Engineer: An arginine just short of the C terminus marks this site on a glycoside hydrolase family 95-like protein from Bacteroidota.

The target is: MLLQSNGKDAVIRFLPALPSAEQWSKGKVTGMRARNGFTVDFEWDRGTLKKAQLKAGIDGICQLVLPLGMIILDENGKHLEIQYINNGVVKFNTFKGKLYQLVSRV

The starting nanobody is: QVQLVESGGGLVQAGGSLRLSCAASRSSLSNYLIGWYRQAPGKQRELVADIYSSGSTAYADSVKGRFTIARDNAKNTAYLQMNSLKPEDTAVYYCNALDSDDVNNELWGQGTQVTVSS

This is the structural model for those sequences.
């Protein structure tokens, strides 16, 4: 399982059950569906999330696990205000048709 | 030009506390994402805590429950309260501020040494 969003509050979790085998240490997926109308592309390396893109299918709130040291950018390259909730979960407002990028801080 | 200045570092015994300050000299930090990083000898720099302009905070697992980041926008200053210090917290601590409008526009301080003796 590379992406989970079926838990409480539809929190998006990256790599919740990534196989430990060497051939799974890095990879890329596109077009994965998450609850609340999100479409998700992401990459990982050495077993950890490297970057992701979310497309919002509806107006609403996204909740996801964001590794410390990553930020979320809007379509203009500005970092979003996010609300840390607990245990790495963040929440932020999303708008139908907009893209959001998860990247490491520079 | 804007400059961040850290202060409050020093030598402290294990179990002790220190409070680091980070002040900006020439511009408001109110819209910046502020972080504290640390770098121990021979290690890579790591983010230990950050705080958004809204006051929302996050912490590295190694410091949760012991460190608290805060900001005082009226004083243009951010703080890192470090309690229950351990020898492994020994590092140079750096303040970082990331511009909300341009993620390539980062400000860094020169760092302050924290040494925790056993």
């Amino acid at each position: 399982m590379l992406l989970q969003s079926n838990g409480k509050d539809a929190v998006i979790r990256f790599l919740p059950a990534l196989p430990s085998a060497e051939q799974w240490s890095k990879g890329k997926v596109t077009g994965m569906r998450a609850r609340n109308g999100f479409t998700v592309d992401f990459e990982w390396d050495r077993g950890t999330l490297k970057k992701a893109q979310l497309k919002a299918g509806i107006d609403g709130i996204c909740q996801l696990v964001l590794p410390l040291g990553m930020i979320i950018l809007d379509e203009n390259g500005k970092h979003l205000e996010i609300q840390y909730i607990n245990n790495g979960v963040v929440k932020f407002n999303t708008f139908k048709g907009k893209l959001y990028q998860l990247v490491s801080r520079v | 030009q804007v400059q961040l200045v850290e202060s409050g570092g020093g030598l402290v015994q294990a179990g002790g506390s220190l409070r680091l300050s980070c002040a900006a000299s020439r511009s408001s930090l109110s819209n910046y994402l502020i972080g504290w990083y640390r770098q121990a000898p021979g290690k890579q720099r790591e983010l230990v805590a950050d705080i958004y302009s809204s006051g929302s905070t996050a912490y590295a697992d190694s410091v949760k429950g012991r460190f608290t980041i805060a900001r005082d926008n009226a004083k243009n200053t951010a703080y890192l309260q470090m309690n229950s210090l351990k020898p492994e917290d020994t590092a140079v601590y750096y303040c970082n501020a990331l511009d909300s409008d341009d993620v390539n526009n980062e400000l860094w301080g020169q760092g302050t040494q924290v040494t925790v003796s056993s």

Analyst: That is target R105, numbering each chain sequentially rather than by an antibody scheme. Every structure and outcome here is computed, and none is measured.

Engineer: In the binder, Y59 grazes target L68, N96 hydrogen-bonds to target R105, and V103 rests against target H79. Suppose someone swaps in Y59W+N96F+V103W. Would that be an upgrade for binding?

Analyst: No, a large predicted downgrade. No reliable pose emerges, so the three enlarged side chains cannot be judged separately.

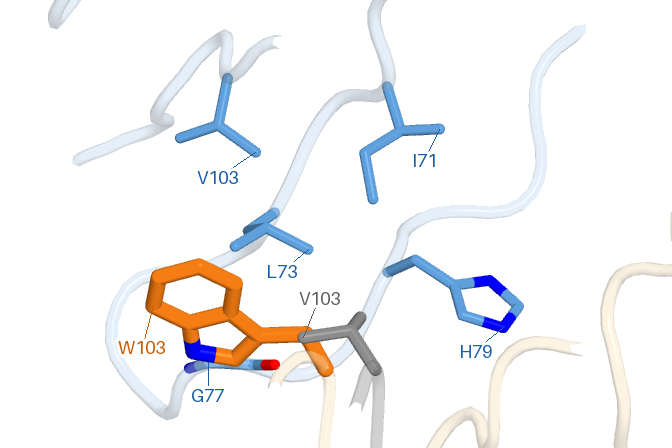
V103W is shown near target I71, G77 and H79, with the old side chain gray, the new one orange and target residues blue. Only one of the repeated predictions is pictured each time, with dashes for its possible hydrogen bonds; the text follows the consensus of the predictions, so the two can differ.

Engineer: In CDR3, L98 leans on target H79, while D99 and E106 skim target H79 and V106 respectively. What is the expected outcome of L98E+D99S+E106W?

Analyst: Probably much diminished binding, with no dependable pose. Putting a charge where leucine packs may contribute.

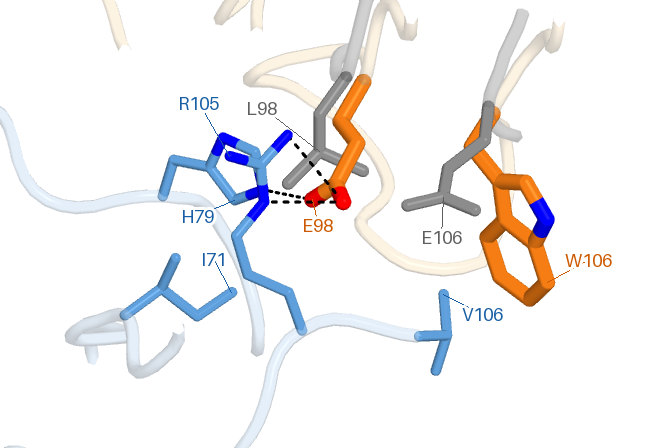
L98E+E106W is shown with target I71, H79, R105 and V106.

Engineer: Binder L33 lies against target R105, and S56 hydrogen-bonds to the backbone of target Y84. After L33W+S56G, does the mutant bind more or less avidly?

Analyst: Far less avidly, the prediction suggests, and its placement is uncertain. Tryptophan may crowd the interface, while glycine lacks the bonding hydroxyl.

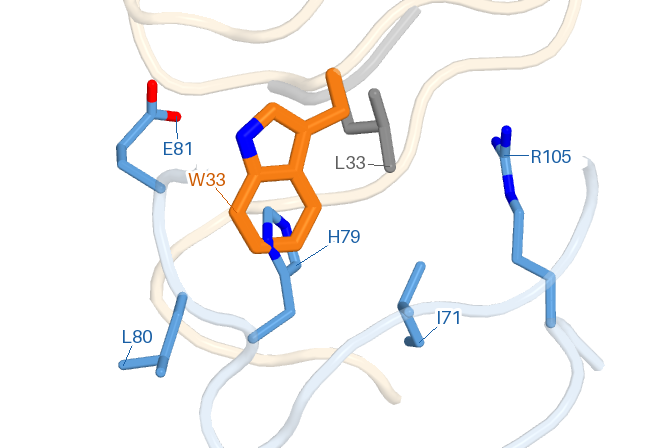
L33W is overlaid on the earlier pose beside target H79 and R105.

Engineer: Binder D99 brushes target H79, and V103 packs against it. Is D99S+V103S an upgrade?

Analyst: Yes, a predicted upgrade, and this mutant becomes the reference for further edits. S99 makes a backbone hydrogen bond to target H79, and S103 bonds to the backbone of target G77. Together these may outweigh losing a bond from binder S100 to H79 and binder D101's salt bridge with target K78.

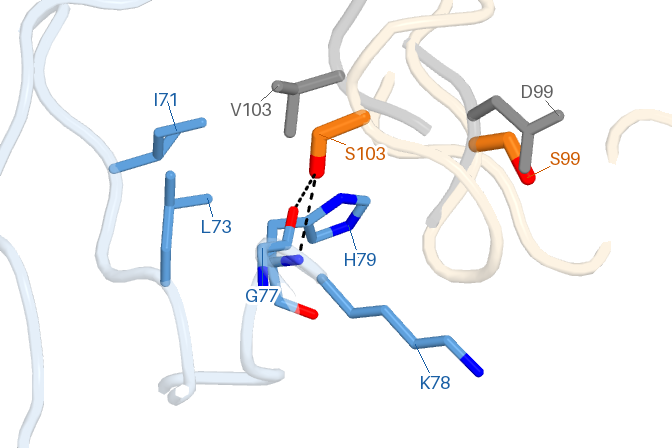
D99S+V103S is shown with target G77, K78 and H79.

Engineer: In CDR1, L33 now contacts target H79 and R105, and I34 just reaches R105. Would swapping in L33E+I34P be an upgrade?

Analyst: No, a steep predicted downgrade, without a trustworthy pose. Glutamate may suit this packing poorly, or proline may distort the backbone.

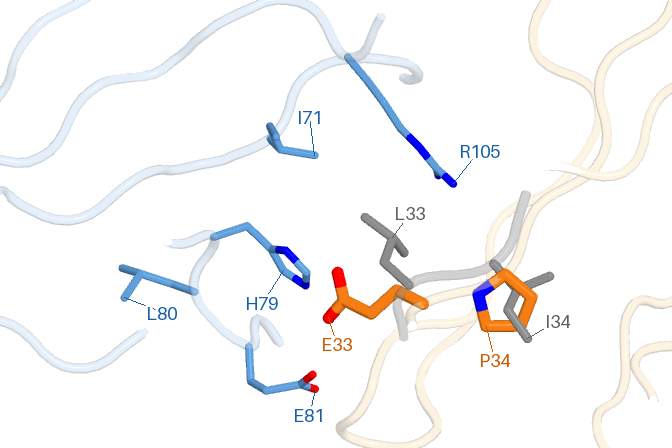
L33E+I34P is overlaid on the earlier pose near target H79 and R105.

Engineer: Binder D50 packs and hydrogen-bonds with target Y84 and forms a salt bridge with target R105, which binder L33 also touches. What is expected of L33R+D50N?

Analyst: Probably much weaker binding, with no settled pose. Removing a negative charge and adding a positive one beside the target arginine plausibly causes repulsion.

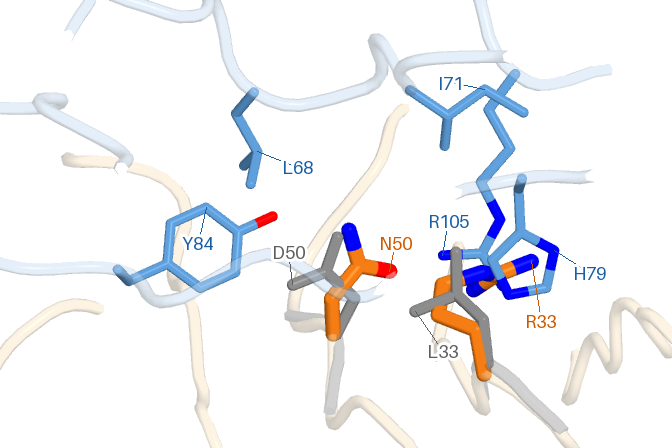
L33R+D50N is overlaid on the earlier pose near target H79, Y84 and R105.

Engineer: Y59 in CDR2 only grazes target L68. After Y59S, is binding more or less avid?

Analyst: More avid, by prediction, so Y59S joins the reference. Serine also only grazes L68, so the contacts do not explain the gain.

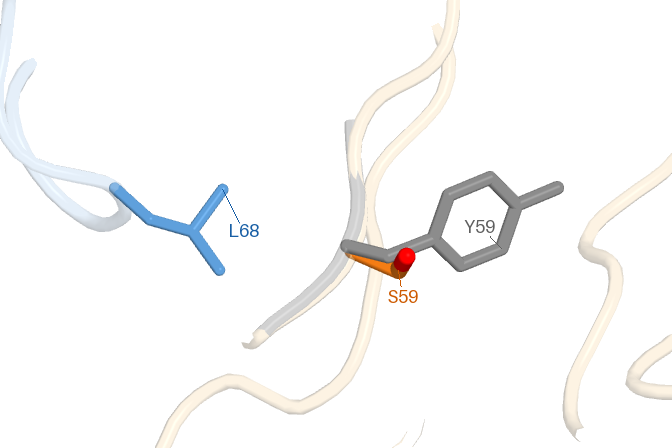
Y59S is shown beside target L68.

Engineer: Binder L33 sits against target H79 and R105, and S59 skims target L68. Is L33Q+S59G an upgrade?

Analyst: No, a predicted downgrade. Q33 packs and hydrogen-bonds with H79 but no longer packs against R105. Binder Y52 and L98 gain contacts, while binder S54 loses its backbone bond to target E81. Leucine may fit better, though G59 could also be responsible.

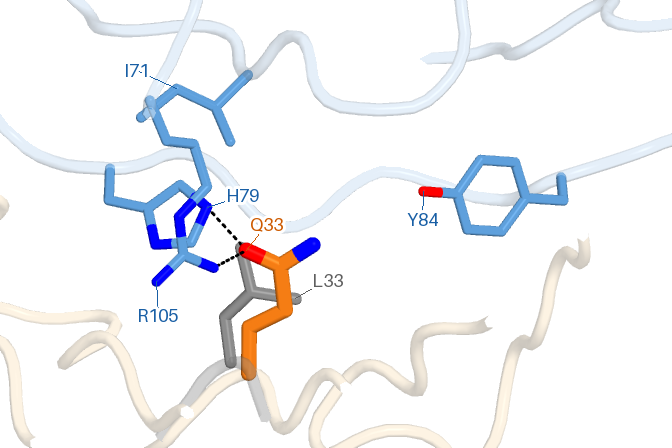
L33Q is shown with target I71, H79, Y84 and R105.

Engineer: Binder S53 hydrogen-bonds to target E81, while L98 and S100 lightly touch the patch around target H79. Suppose someone swaps in S53F+L98E+S100T. Would that help?

Analyst: No, predicted binding falls sharply, and no credible pose remains. One possible cause is that phenylalanine cannot replace serine's hydroxyl bond.

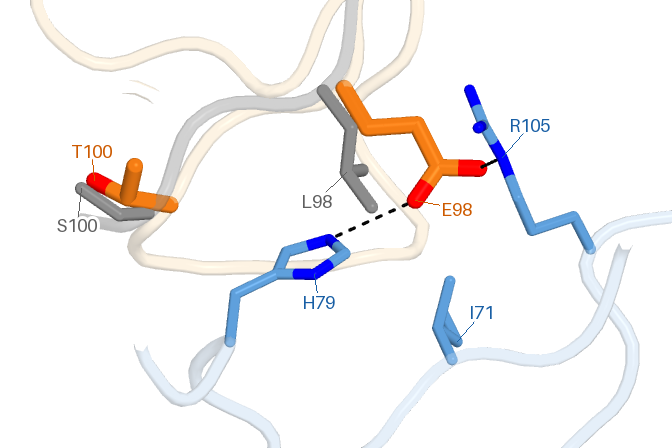
L98E+S100T is shown with target I71, H79 and R105.

Engineer: Binder D50 bonds and packs with target Y84, A97 has no steady contact, and S99 bonds to target H79. What is the expected outcome of D50I+A97L+S99K?

Analyst: Probably greatly diminished binding, with the pose unresolved. Losing aspartate's polar contact may matter, but that edit is not isolated.

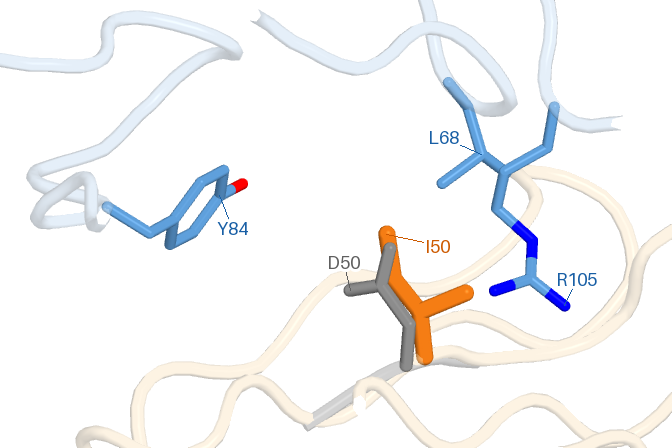
D50I is shown with target L68, Y84 and R105.

Engineer: Binder T57 brushes target Y84, S100 skims target K78 and H79, and E106 packs against target V106. After T57R+S100R+E106V, is binding more or less avid?

Analyst: More avid in the model, and all three edits enter the reference. R100 lies against H79 and forms a salt bridge with target E81, while binder R57 and V106 make only glancing contact. R100's reach and positive charge plausibly suit that patch, though the credit belongs to the set.

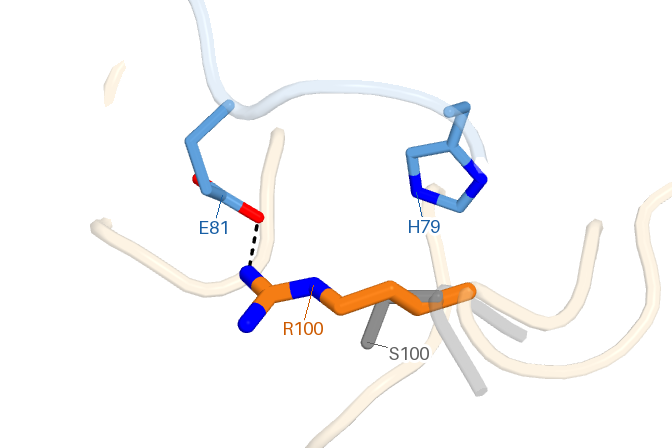
S100R is shown with target H79 and E81.

Engineer: Binder D101 now hardly touches target K78. Is D101V an upgrade?

Analyst: No, more of a predicted sidegrade, so D101 stays. Valine's contact is equally faint, suggesting that this charge now adds little.

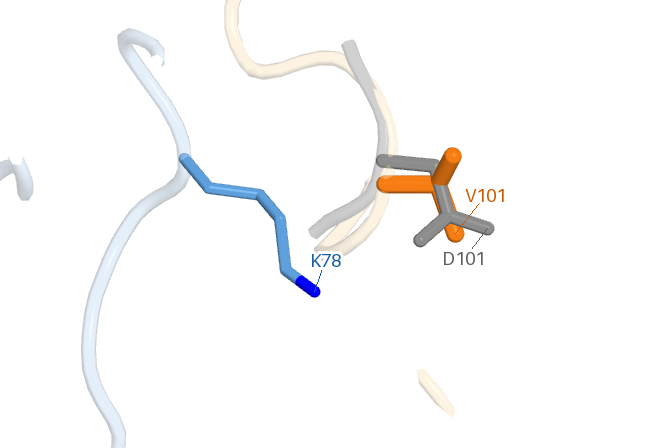
D101V is shown beside target K78.

Engineer: Binder S56 hydrogen-bonds to the backbone of target Y84. Would swapping in S56G alone be an upgrade?

Analyst: No, a large predicted downgrade. The bond disappears, as does the packing of binder L33 against target H79 and binder D50 against Y84. The hydroxyl may help seat the wider interface.

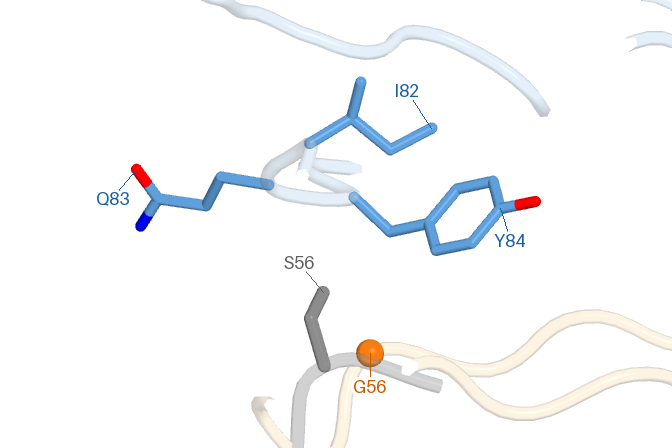
S56G is shown with target I82, Q83 and Y84.

Engineer: N31 in CDR1 just reaches target H79. What is expected of N31T?

Analyst: Probably unchanged binding, and the reference keeps N31. Threonine is just as marginal a contact, which suggests a peripheral position.

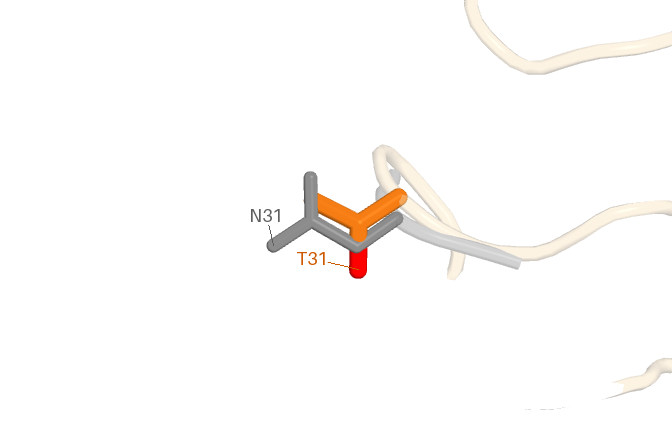
N31T is shown with no target residue close enough to draw.

Engineer: Binder R57 grazes target Y84, A58 packs against it, and S99 bonds to target H79. After R57A+A58P+S99D, is binding more or less avid?

Analyst: Much less avid, as modelled. P58 packs against target L68 and Y84, but A57 loses contact and D99 only brushes H79. Binder R100 gains backbone bonds to H79, yet binder L33 stops packing there, and binder D50 trades its hold on Y84 for packing against target R105. Proline may be displacing CDR2.

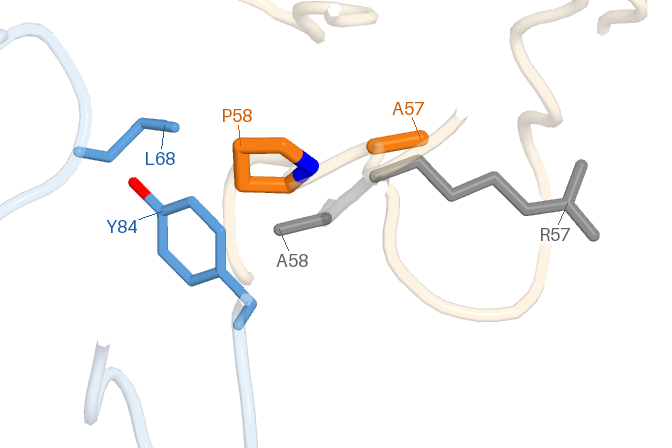
R57A+A58P is shown with target L68 and Y84.

Engineer: N104 in CDR3 has no lasting target contact. Is N104D an upgrade?

Analyst: No, a predicted wash, and it is not kept. Aspartate finds no partner either, which likely explains it.

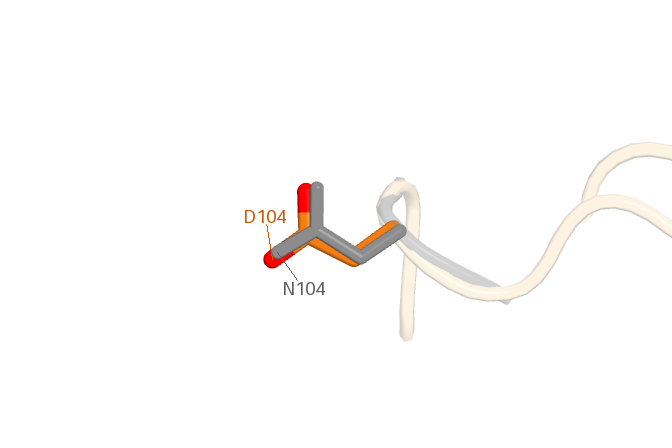
N104D is shown with no target residue in drawing range.

Engineer: Binder R57 and S59 skim target Y84 and L68 respectively, and S103 bonds to target G77's backbone. Suppose R57T+S59Y+S103V restores the starting residues. Would that be an upgrade?

Analyst: No, a large predicted downgrade. V103 packs against target L73 and H79, and binder R100 gains backbone bonds. However, the G77 bond goes, along with binder L33's packing against H79 and binder D50's hold on Y84. The added contacts apparently cannot compensate.

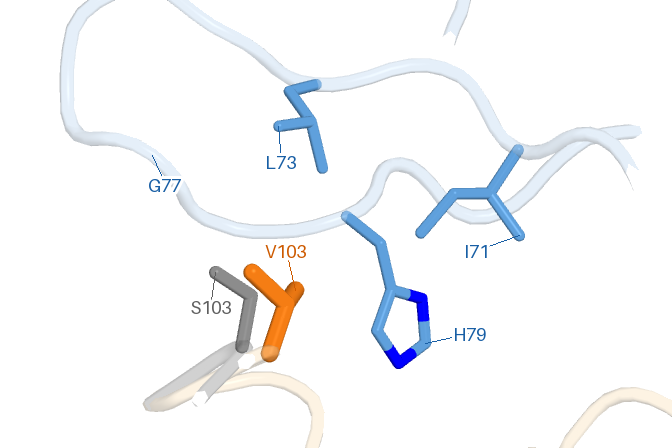
S103V is shown with target I71, L73, G77 and H79.

Engineer: Binder R57 brushes target Y84, S99 bonds to target H79, and binder V106 grazes the target's own V106. What is the expected outcome of R57T+S99D+V106E?

Analyst: Probably much diminished binding. Yet T57 and D99 keep those contacts, E106 packs against target V106, and binder R100 gains a backbone bond. The contacts leave this unexplained, though the more negative charge might matter.

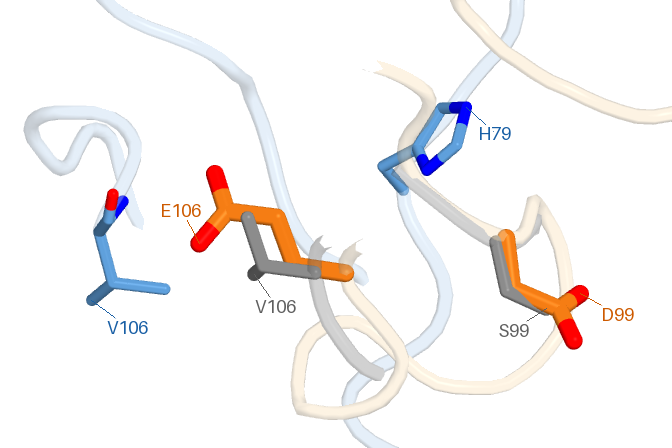
S99D+V106E is shown with target H79 and V106.

Engineer: Binder S56 bonds to target Y84's backbone. After S56T, is binding more or less avid?

Analyst: Far less avid, by prediction. Threonine packs against Y84 and bonds to target I82's backbone instead, while binder D50 loses its Y84 packing. Since glycine also fares badly, both serine's hydroxyl and its small size seem to matter.

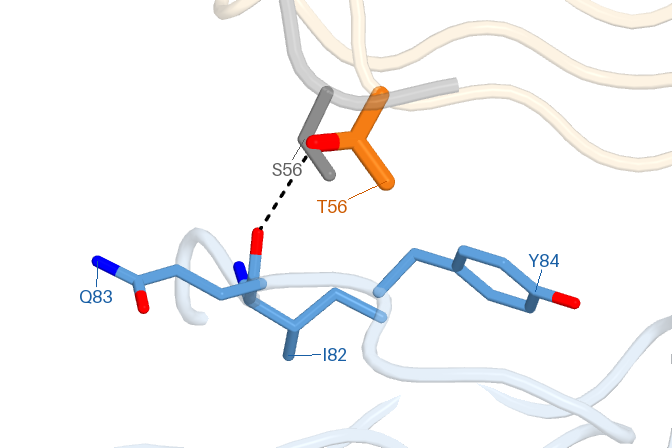
S56T is shown with target I82, Q83 and Y84.

Engineer: Which design comes out best overall?

Analyst: The one carrying T57R+Y59S+D99S+S100R+V103S+E106V, predicted to be far better than the start, with a confidently modelled interface.

Its sequence is: QVQLVESGGGLVQAGGSLRLSCAASRSSLSNYLIGWYRQAPGKQRELVADIYSSGSRASADSVKGRFTIARDNAKNTAYLQMNSLKPEDTAVYYCNALSRDDSNNVLWGQGTQVTVSS

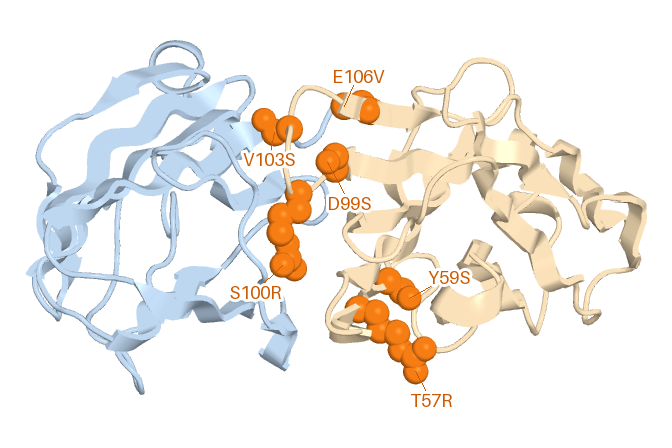
The final complex shows the target in pale blue and the binder in pale orange, with side chains that differ from the start as orange spheres.

Engineer: What does this target want from a binder?

Analyst: The predictions favor keeping binder L33, Y37, N96 and the acidic D50 around target R105, although edits there only come in combinations. Along target E81 to Y84, they favor the binder's aromatic Y52, compact A58 and hydrogen-bonding serines at 53, 54 and especially 56. In CDR3, they favor serines at 99 and 103 for the target's G77 to H79 loop, and an arginine at 100 reaching target E81, in company with binder R57 and V106. Serine beats tyrosine at binder 59, while the edits at 31, 101 and 104 change little. They argue against glycine or threonine at binder 56 and, less directly, against replacing L33, neutralizing D50 or placing acids at 98 and 99.